Antibody variants against a RadC-like protein

The target was the DNA repair protein RadC-like protein from Novosphingobium, and the binder was an antibody Fv of 232 residues.

Target sequence: MLSRDFPPLLADMMGPLAREVLLIAYLDTHGHALGHVFLGGEDANAVHGRYRPLIAPALRLGAAGFLLAHNHPSGDPRPSAADIRATHGLQALGRALELEFADHLVVGGRQVTSMRACGLLGGRIERRRRAA

Starting design: VH: EVQLVQSGAEVKKPGESLKISCKGSGYTFTDYVIAWVRQMPGKGLEWMGMIYLESSYSRYSPSFQGQVTISADKSITTAYLQWSSLKASDTAMYYCARSDGGDFATPDYWGQGTLVTVSS VL: DIVMTQTPLSSPVTLGQPASISCRSSQSVVFFVGKNYLSWLQQRPGQPPRLLIYKESNRFSGVPDRFSGSGAGTDFTLKISRVEAEDVGVYYCMQWLQYPFTFGGGTKVEIK

The two are predicted to dock like this:
């Protein structure tokens, strides 16, 4: 799942699409995929408040964690402010359920942005504030 | 009422530059995408590219990548199509069209067209 | 690129009679459950295109109910139940599943 080949594959699959598509990959303790869900159109916005459909398969599959990927039809690979907020919400929910949040990948055209690599994942700031 | 009003017809010589415009009104301009479509004389429609106005990010059909520039000025709700050096083969009608960036991304409202004639 | 093929190239029709236009895509324009990312446009003589049908079968605002769309996957049909004089023009199908968006070659509807 953390293969170097995964981001180029996502770019080939999702980059040309004129619609936002959200991929959720459910991972075991070794980072291997147990299953996945694709959401498109209006369902791709589910991350903004309908967490149950996103998290429920993780529990049924006995997942240890999950990874998000989505595309921007504009071709812009930069995460939006809304993407960052939604990611932090899902990280917090995953943490409460003992699910590791692996990454959120943003596809714009042929480019892929890792939110983990860009330092855009929450958690450290939120964990510190909650402990305070 | 949604309107897209394009700049007037142009008669040019090969090698000249040109920038044509598409002004949107009657809606929140930056919530939408403006696409450009070419129609050569007696021919069908060709999607050239578009600009996502909120991000100012442009995408091009491979056939037009590097041939034209699509841009916008949000302060006057206007999108542009621009050539640095026109060719006789650029003679065509050029349309702008609006779409939203969501599930309804098919062009819904169209400008009246700008006829560009390039001849020696 | 998804290639869109329209037939016939020309459709002469007697006023009041039906017309049927076919569009075939080189690959499926379906994404997720049953969503067909195909539109039909009308271009009257001397006018810009206008949207008639989106997502295969949905009429755009202000479009008369004599226009209907059907089909799925790769094969689509636009029907005009009773052709009127104002329906003269060229009709295009267009896919908007993926970039670049692509159009069919057009079908000219004319009164014979």
């Amino acid at each position: 799942m953390l293969s170097r080949d995964f981001p180029p594959l996502l770019a080939d699959m999702m980059g040309p699409l004129a619609r936002e598509v959200l991929l959720i990959a459910y991972l075991d303790t070794h980072g291997h995929a147990l299953g996945h869900v694709f959401l498109g159109g209006e369902d791709a916005n589910a991350v903004h408040g309908r967490y149950r459909p996103l998290i429920a398969p993780a529990l049924r599959l006995g997942a240890a964690g999950f990874l998000l990927a989505h595309n921007h039809p504009s071709g812009d690979p930069r995460p939006s402010a809304a993407d960052i907020r939604a990611t932090h919400g899902l990280q917090a929910l995953g943490r409460a359920l003992e699910l590791e949040f692996a990454d959120h990948l943003v596809v714009g055209g042929r480019q892929v942005t890792s939110m983990r690599a860009c330092g855009l994942l929450g958690g450290r700031i939120e964990r510190r504030r909650r402990a305070a | 009422e949604v309107q897209l009003v394009q700049s007037g017809a142009e008669v040019k010589k090969p090698g000249e530059s040109l920038k044509i415009s598409c002004k949107g009104s009657g809606y929140t301009f930056t919530d939408y995408v403006i696409a450009w479509v070419r129609q050569m004389p007696g021919k069908g429609l060709e999607w050239m590219g578009m600009i996502y106005l909120e991000s100012s990010y442009s995408r091009y059909s491979p056939s037009f990548q590097g041939q034209v520039t699509i841009s916008a000025d949000k302060s006057i709700t206007t999108a542009y199509l621009q050539w640095s050096s026109l060719k006789a083969s650029d003679t065509a009608m050029y349309y702008c069209a609006r779409s939203d960036g969501g599930d309804f991304a098919t062009p819904d409202y169209w400008g009246q067209g700008t006829l560009v004639t390039v001849s020696s | 690129d998804i290639v869109m093929t329209q037939t016939p190239l020309s459709s002469p029709v007697t006023l009041g009679q039906p017309a049927s236009i076919s569009c075939r895509s080189s690959q499926s324009v379906v994404f997720f459950v049953g969503k067909n990312y195909l539109s039909w446009l009308q271009q009257r003589p001397g006018q810009p295109p206008r949207l008639l049908i989106y997502k295969e079968s949905n009429r755009f605002s202000g479009v008369p109910d004599r226009f209907s769309g059907s089909g799925a996957g790769t094969d689509f049909t636009l029907k005009i139940s009773r052709v009127e004089a104002e329906d003269v023009g060229v009709y295009y199908c267009m896919q908007w599943l993926q970039y670049p968006f692509t159009f069919g070659g057009g079908t000219k509807v004319e009164i014979k």

The site consisted mostly of loops. It took in the stretches from Gly15 to Val21 and from His72 to Arg78, along with Phe38, Gly40, Gly41 and Gly109. Target residues are written without a prefix, while H: and L: mark the binder's heavy and light chains, each numbered sequentially.

All structures and binding outcomes here were computed, and none was measured in an experiment. Each design was made from the running best and compared with it. That was initially the starting design, which could not be placed reliably on the target.

1. L:Leu97 to Phe, in CDR-L3, was predicted to diminish binding. A branched aliphatic side chain became a larger aromatic one, but neither version had a dependable pose, so no contact could explain the result.

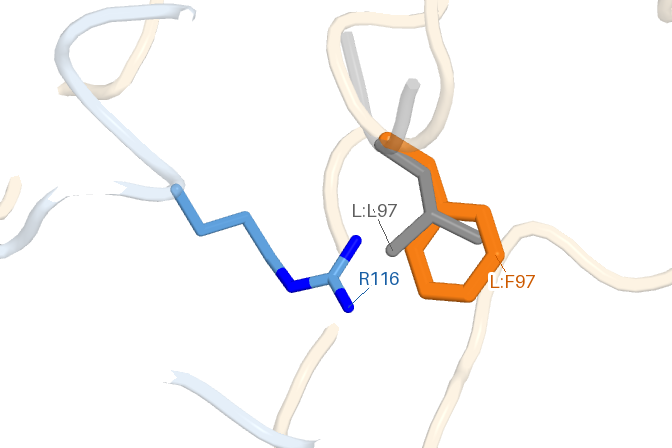
L:Leu97 to Phe near target Arg116, with the old binder overlaid on the new pose (old side chain gray, new one orange, target residues blue). These views use one predicted model apiece and draw its polar contacts as dashes; only those that persist from model to model count as bonds in the text.

2. Pairing H:Arg59 to Trp in CDR-H2 with L:Phe32 to Trp in CDR-L1 had a negative predicted effect. The pair removed a positive charge and introduced two bulky indoles. Placement stayed uncertain, and neither mutation could be blamed alone.

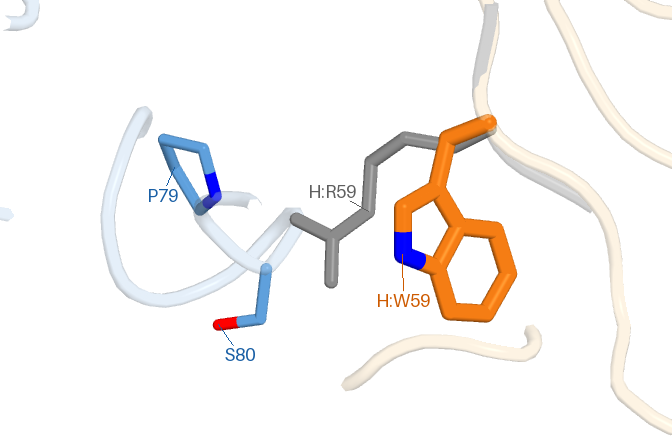
H:Arg59 to Trp with target Pro79 and Ser80, the old binder overlaid on the new pose.

3. L:Lys35 to Arg, in CDR-L1, was predicted to destabilize the complex. The charge was kept but spread over a broader guanidinium group. There was no trustworthy interface to show why that mattered.

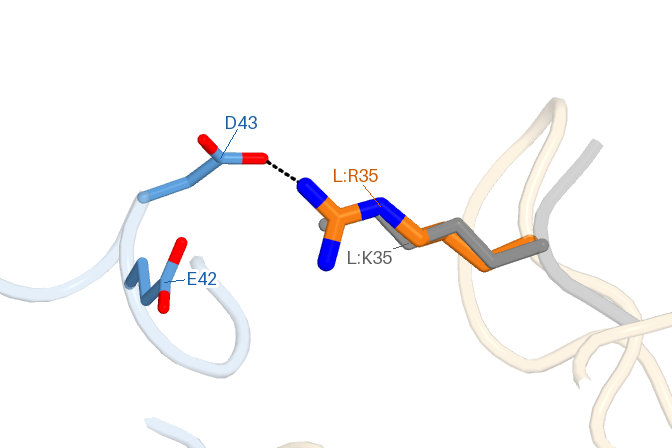
L:Lys35 to Arg with target Glu42 and Asp43.

4. H:Met50 to Trp in CDR-H2 and H:Asp103 to Glu in CDR-H3 together diminished predicted binding. One replaced a flexible side chain with a rigid ring system, and the other lengthened an acid by one carbon. Their contacts remained undetermined.

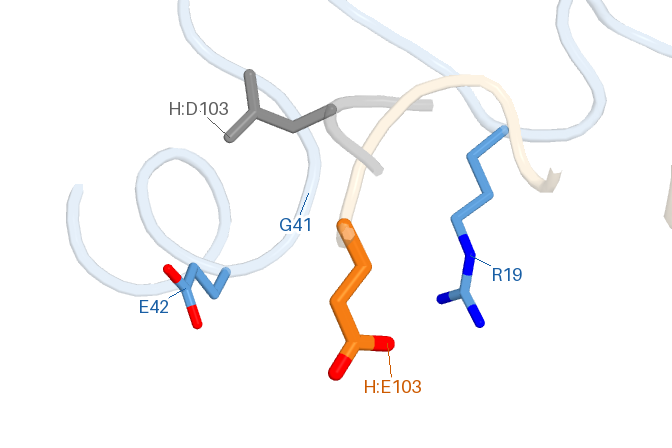
H:Asp103 to Glu with target Arg19, Gly41 and Glu42, the old binder superimposed.

5. For L:Phe32 to Ile, the predicted effect was negative. This CDR-L1 position stayed hydrophobic but lost its ring. Taken with design 2, that might suggest a preference for phenylalanine, although the earlier design had a second mutation and neither had a reliable pose.

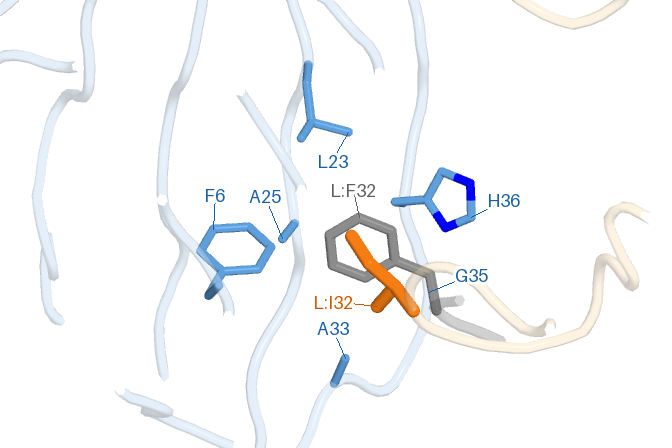
L:Phe32 to Ile with target Phe6, Leu23 and His36, the old binder superimposed.

6. Two CDR-L3 mutations, L:Tyr99 to Ser and L:Phe101 to Leu, were predicted to destabilize the complex. The loop gave up two aromatic rings at once. With the docking unresolved, the cost could not be traced to either.

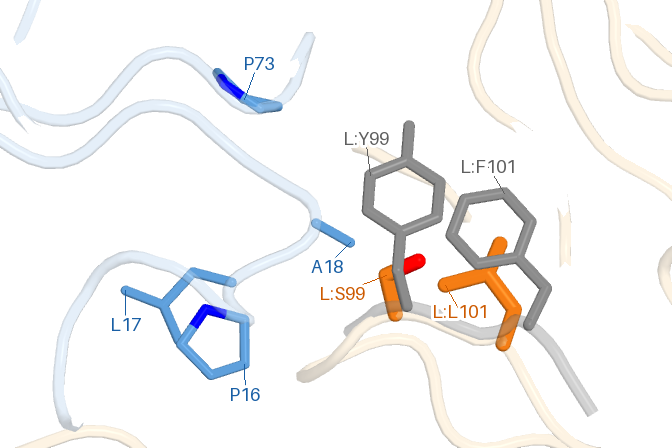
L:Tyr99 to Ser and L:Phe101 to Leu with target Pro16, Leu17, Ala18 and Pro73.

7. Combining L:Tyr37 to Leu in CDR-L1 with L:Tyr99 to Ser was predicted to diminish binding. One tyrosine became aliphatic and the other small and polar, but their partners on the target could not be identified.

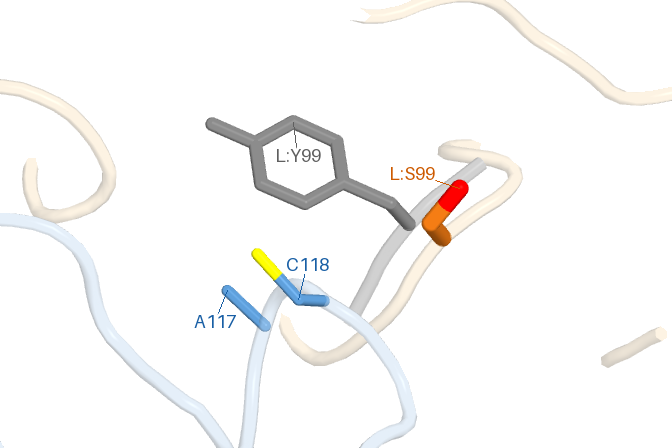
L:Tyr99 to Ser with target Ala117 and Cys118, the old binder overlaid.

8. H:Arg59 to Tyr had a negative predicted effect. As in design 2, an aromatic residue replaced this CDR-H2 arginine. Its charge or long hydrogen-bonding reach may have been useful, though the poses were too uncertain to confirm it.

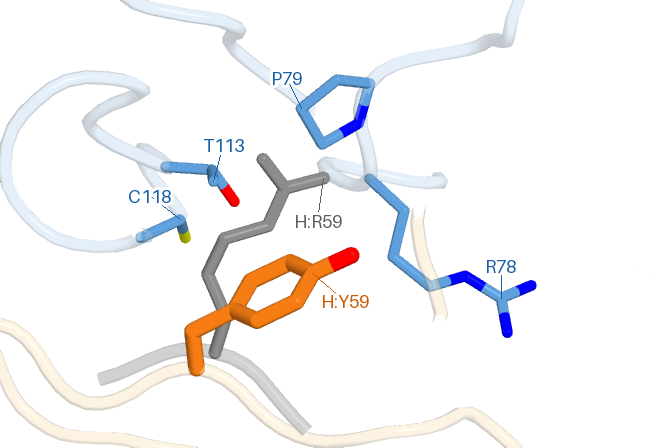
H:Arg59 to Tyr with target Arg78, Pro79, Thr113 and Cys118, the old binder overlaid.

9. With H:Gly102 to Arg in CDR-H3 and L:Trp96 to Ser in CDR-L3, the complex was predicted to be destabilized. A flexible glycine became a long cation, and a large aromatic surface disappeared. No settled pose was available to distinguish their effects.

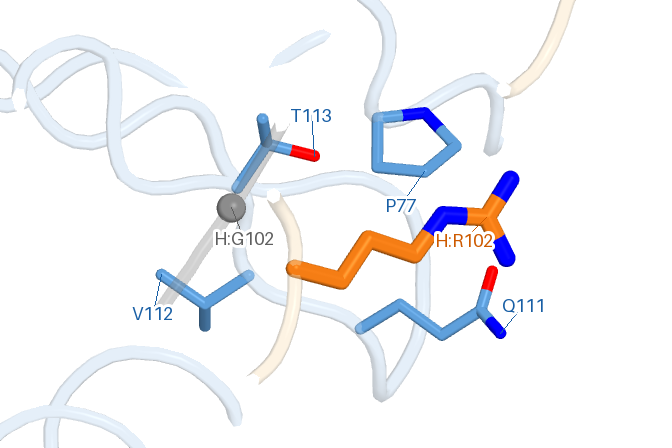
H:Gly102 to Arg with target Pro77, Gln111, Val112 and Thr113, the old binder superimposed.

10. L:Tyr99 to Asp was predicted to diminish binding. Every design that replaced this CDR-L3 tyrosine with a small polar residue had fared worse, suggesting that the ring was useful, although no reliable contacts showed how. The starting design remained the running best.

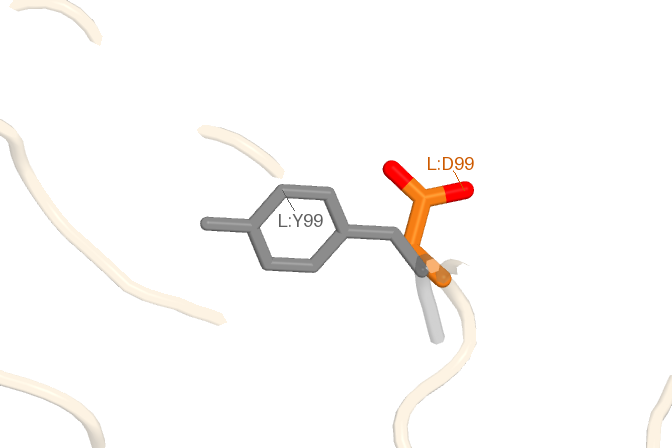
L:Tyr99 to Asp with the old binder overlaid and no target residue near enough to draw.

11. L:Val33 to Asp, in CDR-L1, was predicted to boost binding greatly. The binder now took a defined pose, yet the aspartate itself held no consistent contact with the target, so direct contacts did not explain the gain. One possibility was that exchanging a hydrophobic group for a negative charge suited the neighborhood of the positively charged target Arg19. This design became the running best.

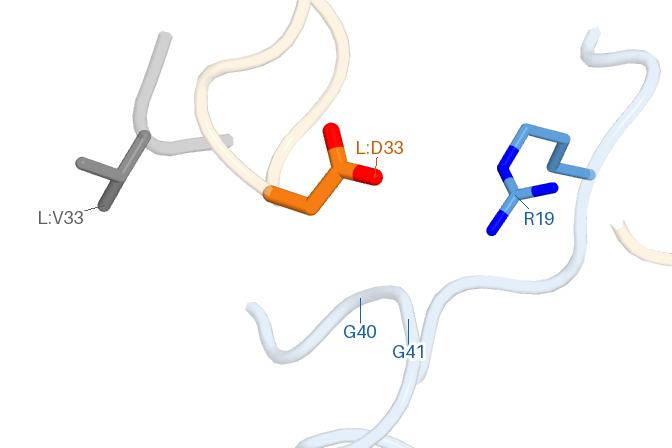
L:Val33 to Asp with target Arg19, Gly40 and Gly41, the old binder overlaid.

12. H:Val33 to Tyr in CDR-H1, together with L:Leu97 to Phe, had a negative predicted effect. H:Val33 had lacked a steady partner, and the tyrosine only grazed target Pro73. Like the leucine before it, L:Phe97 rested against Leu17 and made a main-chain hydrogen bond with Ala18, so its extra bulk brought no new partner. Elsewhere, H:Tyr57 reached Pro77 and the H:Gly102 backbone hydrogen-bonded to Arg19, while H:Tyr52 lost contact with Pro73. Design 1 cast suspicion on the phenylalanine, but on a different background. Neither mutation was kept from this design.

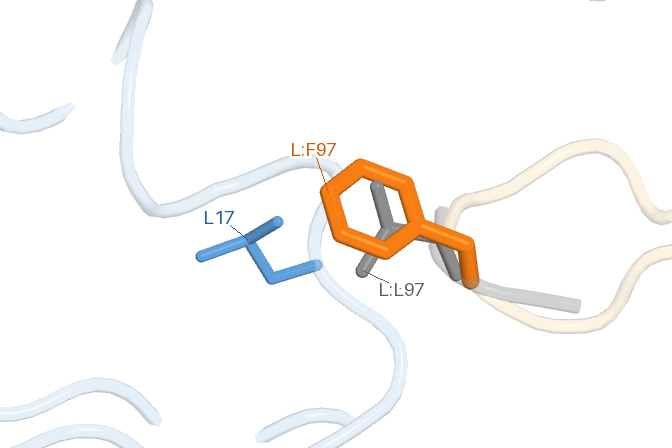
L:Leu97 to Phe with target Leu17.

13. H:Val33 to Tyr, together with H:Tyr52 to Asp in CDR-H2, was predicted to stabilize the complex. Here H:Tyr33 lay against target Ser74 and hydrogen-bonded to its backbone. H:Tyr52 had covered Pro73 and Ser74, whereas the shorter aspartate met only Ser74. H:Met50 also gained contact with Ser74, H:Tyr57 shifted from Ser74 to Pro77, and the H:Gly102 backbone bonded to Arg19. The Pro77 and Arg19 contacts had also appeared in design 12, so they were unlikely to be the whole explanation. Shrinking H:Tyr52 may have let the new tyrosine settle against the target loop. Both mutations entered the running best.

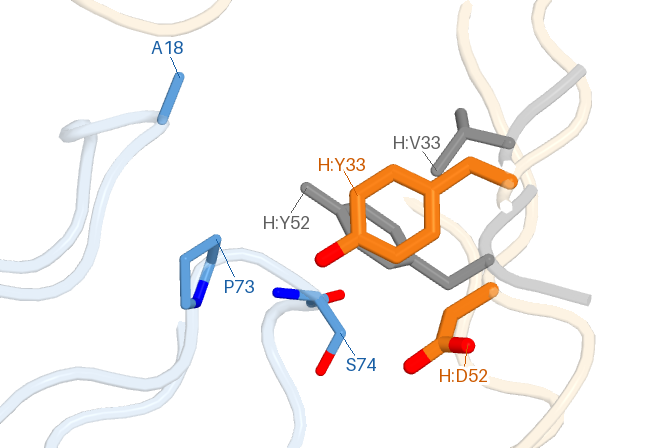
H:Tyr52 to Asp and H:Val33 to Tyr with target Ala18, Pro73 and Ser74.

14. L:Tyr37 to Thr in CDR-L1 and L:Phe101 to Leu in CDR-L3 were together predicted to boost binding. L:Tyr37 had leaned on target Arg19 and hydrogen-bonded to it, and L:Phe101 had pressed against Ala18. Their smaller replacements merely brushed those partners. However, H:Tyr33 gained contact with Pro73, H:Tyr57 regained Ser74, and H:Gly101 formed a main-chain hydrogen bond with Glu20. Trimming the light chain may have allowed the heavy chain to seat better, though neither mutation was tested alone and L:Leu101 had been part of the unfavorable pair in design 6. Both were carried forward.

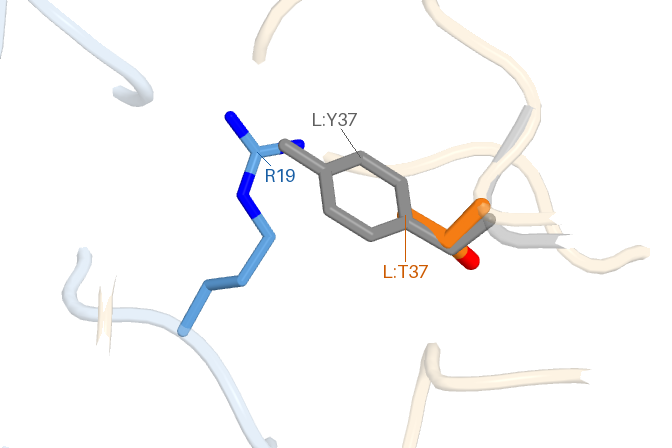
L:Tyr37 to Thr with target Arg19.

Design 14 was the best overall, with a confidently modelled interface and far better predicted binding than the start. It carried H:Val33 to Tyr, H:Tyr52 to Asp, L:Val33 to Asp, L:Tyr37 to Thr and L:Phe101 to Leu.

Final design: VH: EVQLVQSGAEVKKPGESLKISCKGSGYTFTDYYIAWVRQMPGKGLEWMGMIDLESSYSRYSPSFQGQVTISADKSITTAYLQWSSLKASDTAMYYCARSDGGDFATPDYWGQGTLVTVSS VL: DIVMTQTPLSSPVTLGQPASISCRSSQSVVFFDGKNTLSWLQQRPGQPPRLLIYKESNRFSGVPDRFSGSGAGTDFTLKISRVEAEDVGVYYCMQWLQYPLTFGGGTKVEIK

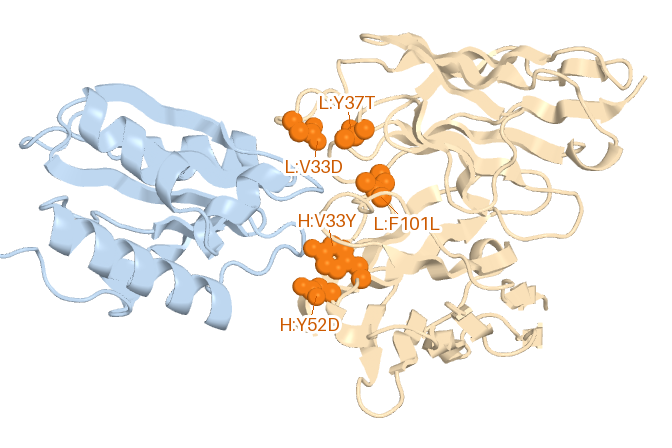
The whole final complex, with the target pale blue, the binder pale orange and the side chains that differ from the start as orange spheres.

The predictions favored a binder that surrounded target Arg19 with acids and aromatic rings. In the final model, L:Asp33 and H:Asp103 formed salt bridges with it, L:Phe31 and L:Trp96 lay against it, and the H:Gly102 backbone hydrogen-bonded to it. L:Lys55 placed a like charge nearby, a possible liability that went untested.

The surrounding surface was met by hydrophobic side chains and backbone pairing. L:Phe32 covered Leu17, Val21 and Phe38, while L:Leu97 and L:Tyr99 rested on Leu17. Main-chain hydrogen bonds joined L:Tyr99 to Pro16, L:Leu97 to Ala18 and H:Gly101 to Glu20. The target loop from Pro73 to Pro77 was held by the rings of H:Tyr33 and H:Tyr57, the short H:Asp52 and H:Ser55, and H:Arg59, which bridged the backbones of Gly15 and Pro73.

On the weaker evidence of uncertain poses, the predictions disfavored an aromatic in place of H:Arg59, a small polar residue for L:Tyr99, isoleucine for L:Phe32, arginine for L:Lys35 and phenylalanine for L:Leu97. They favored an acid at L:33, tyrosine at H:33 paired with aspartate at H:52, and smaller side chains at L:37 and L:101 taken together.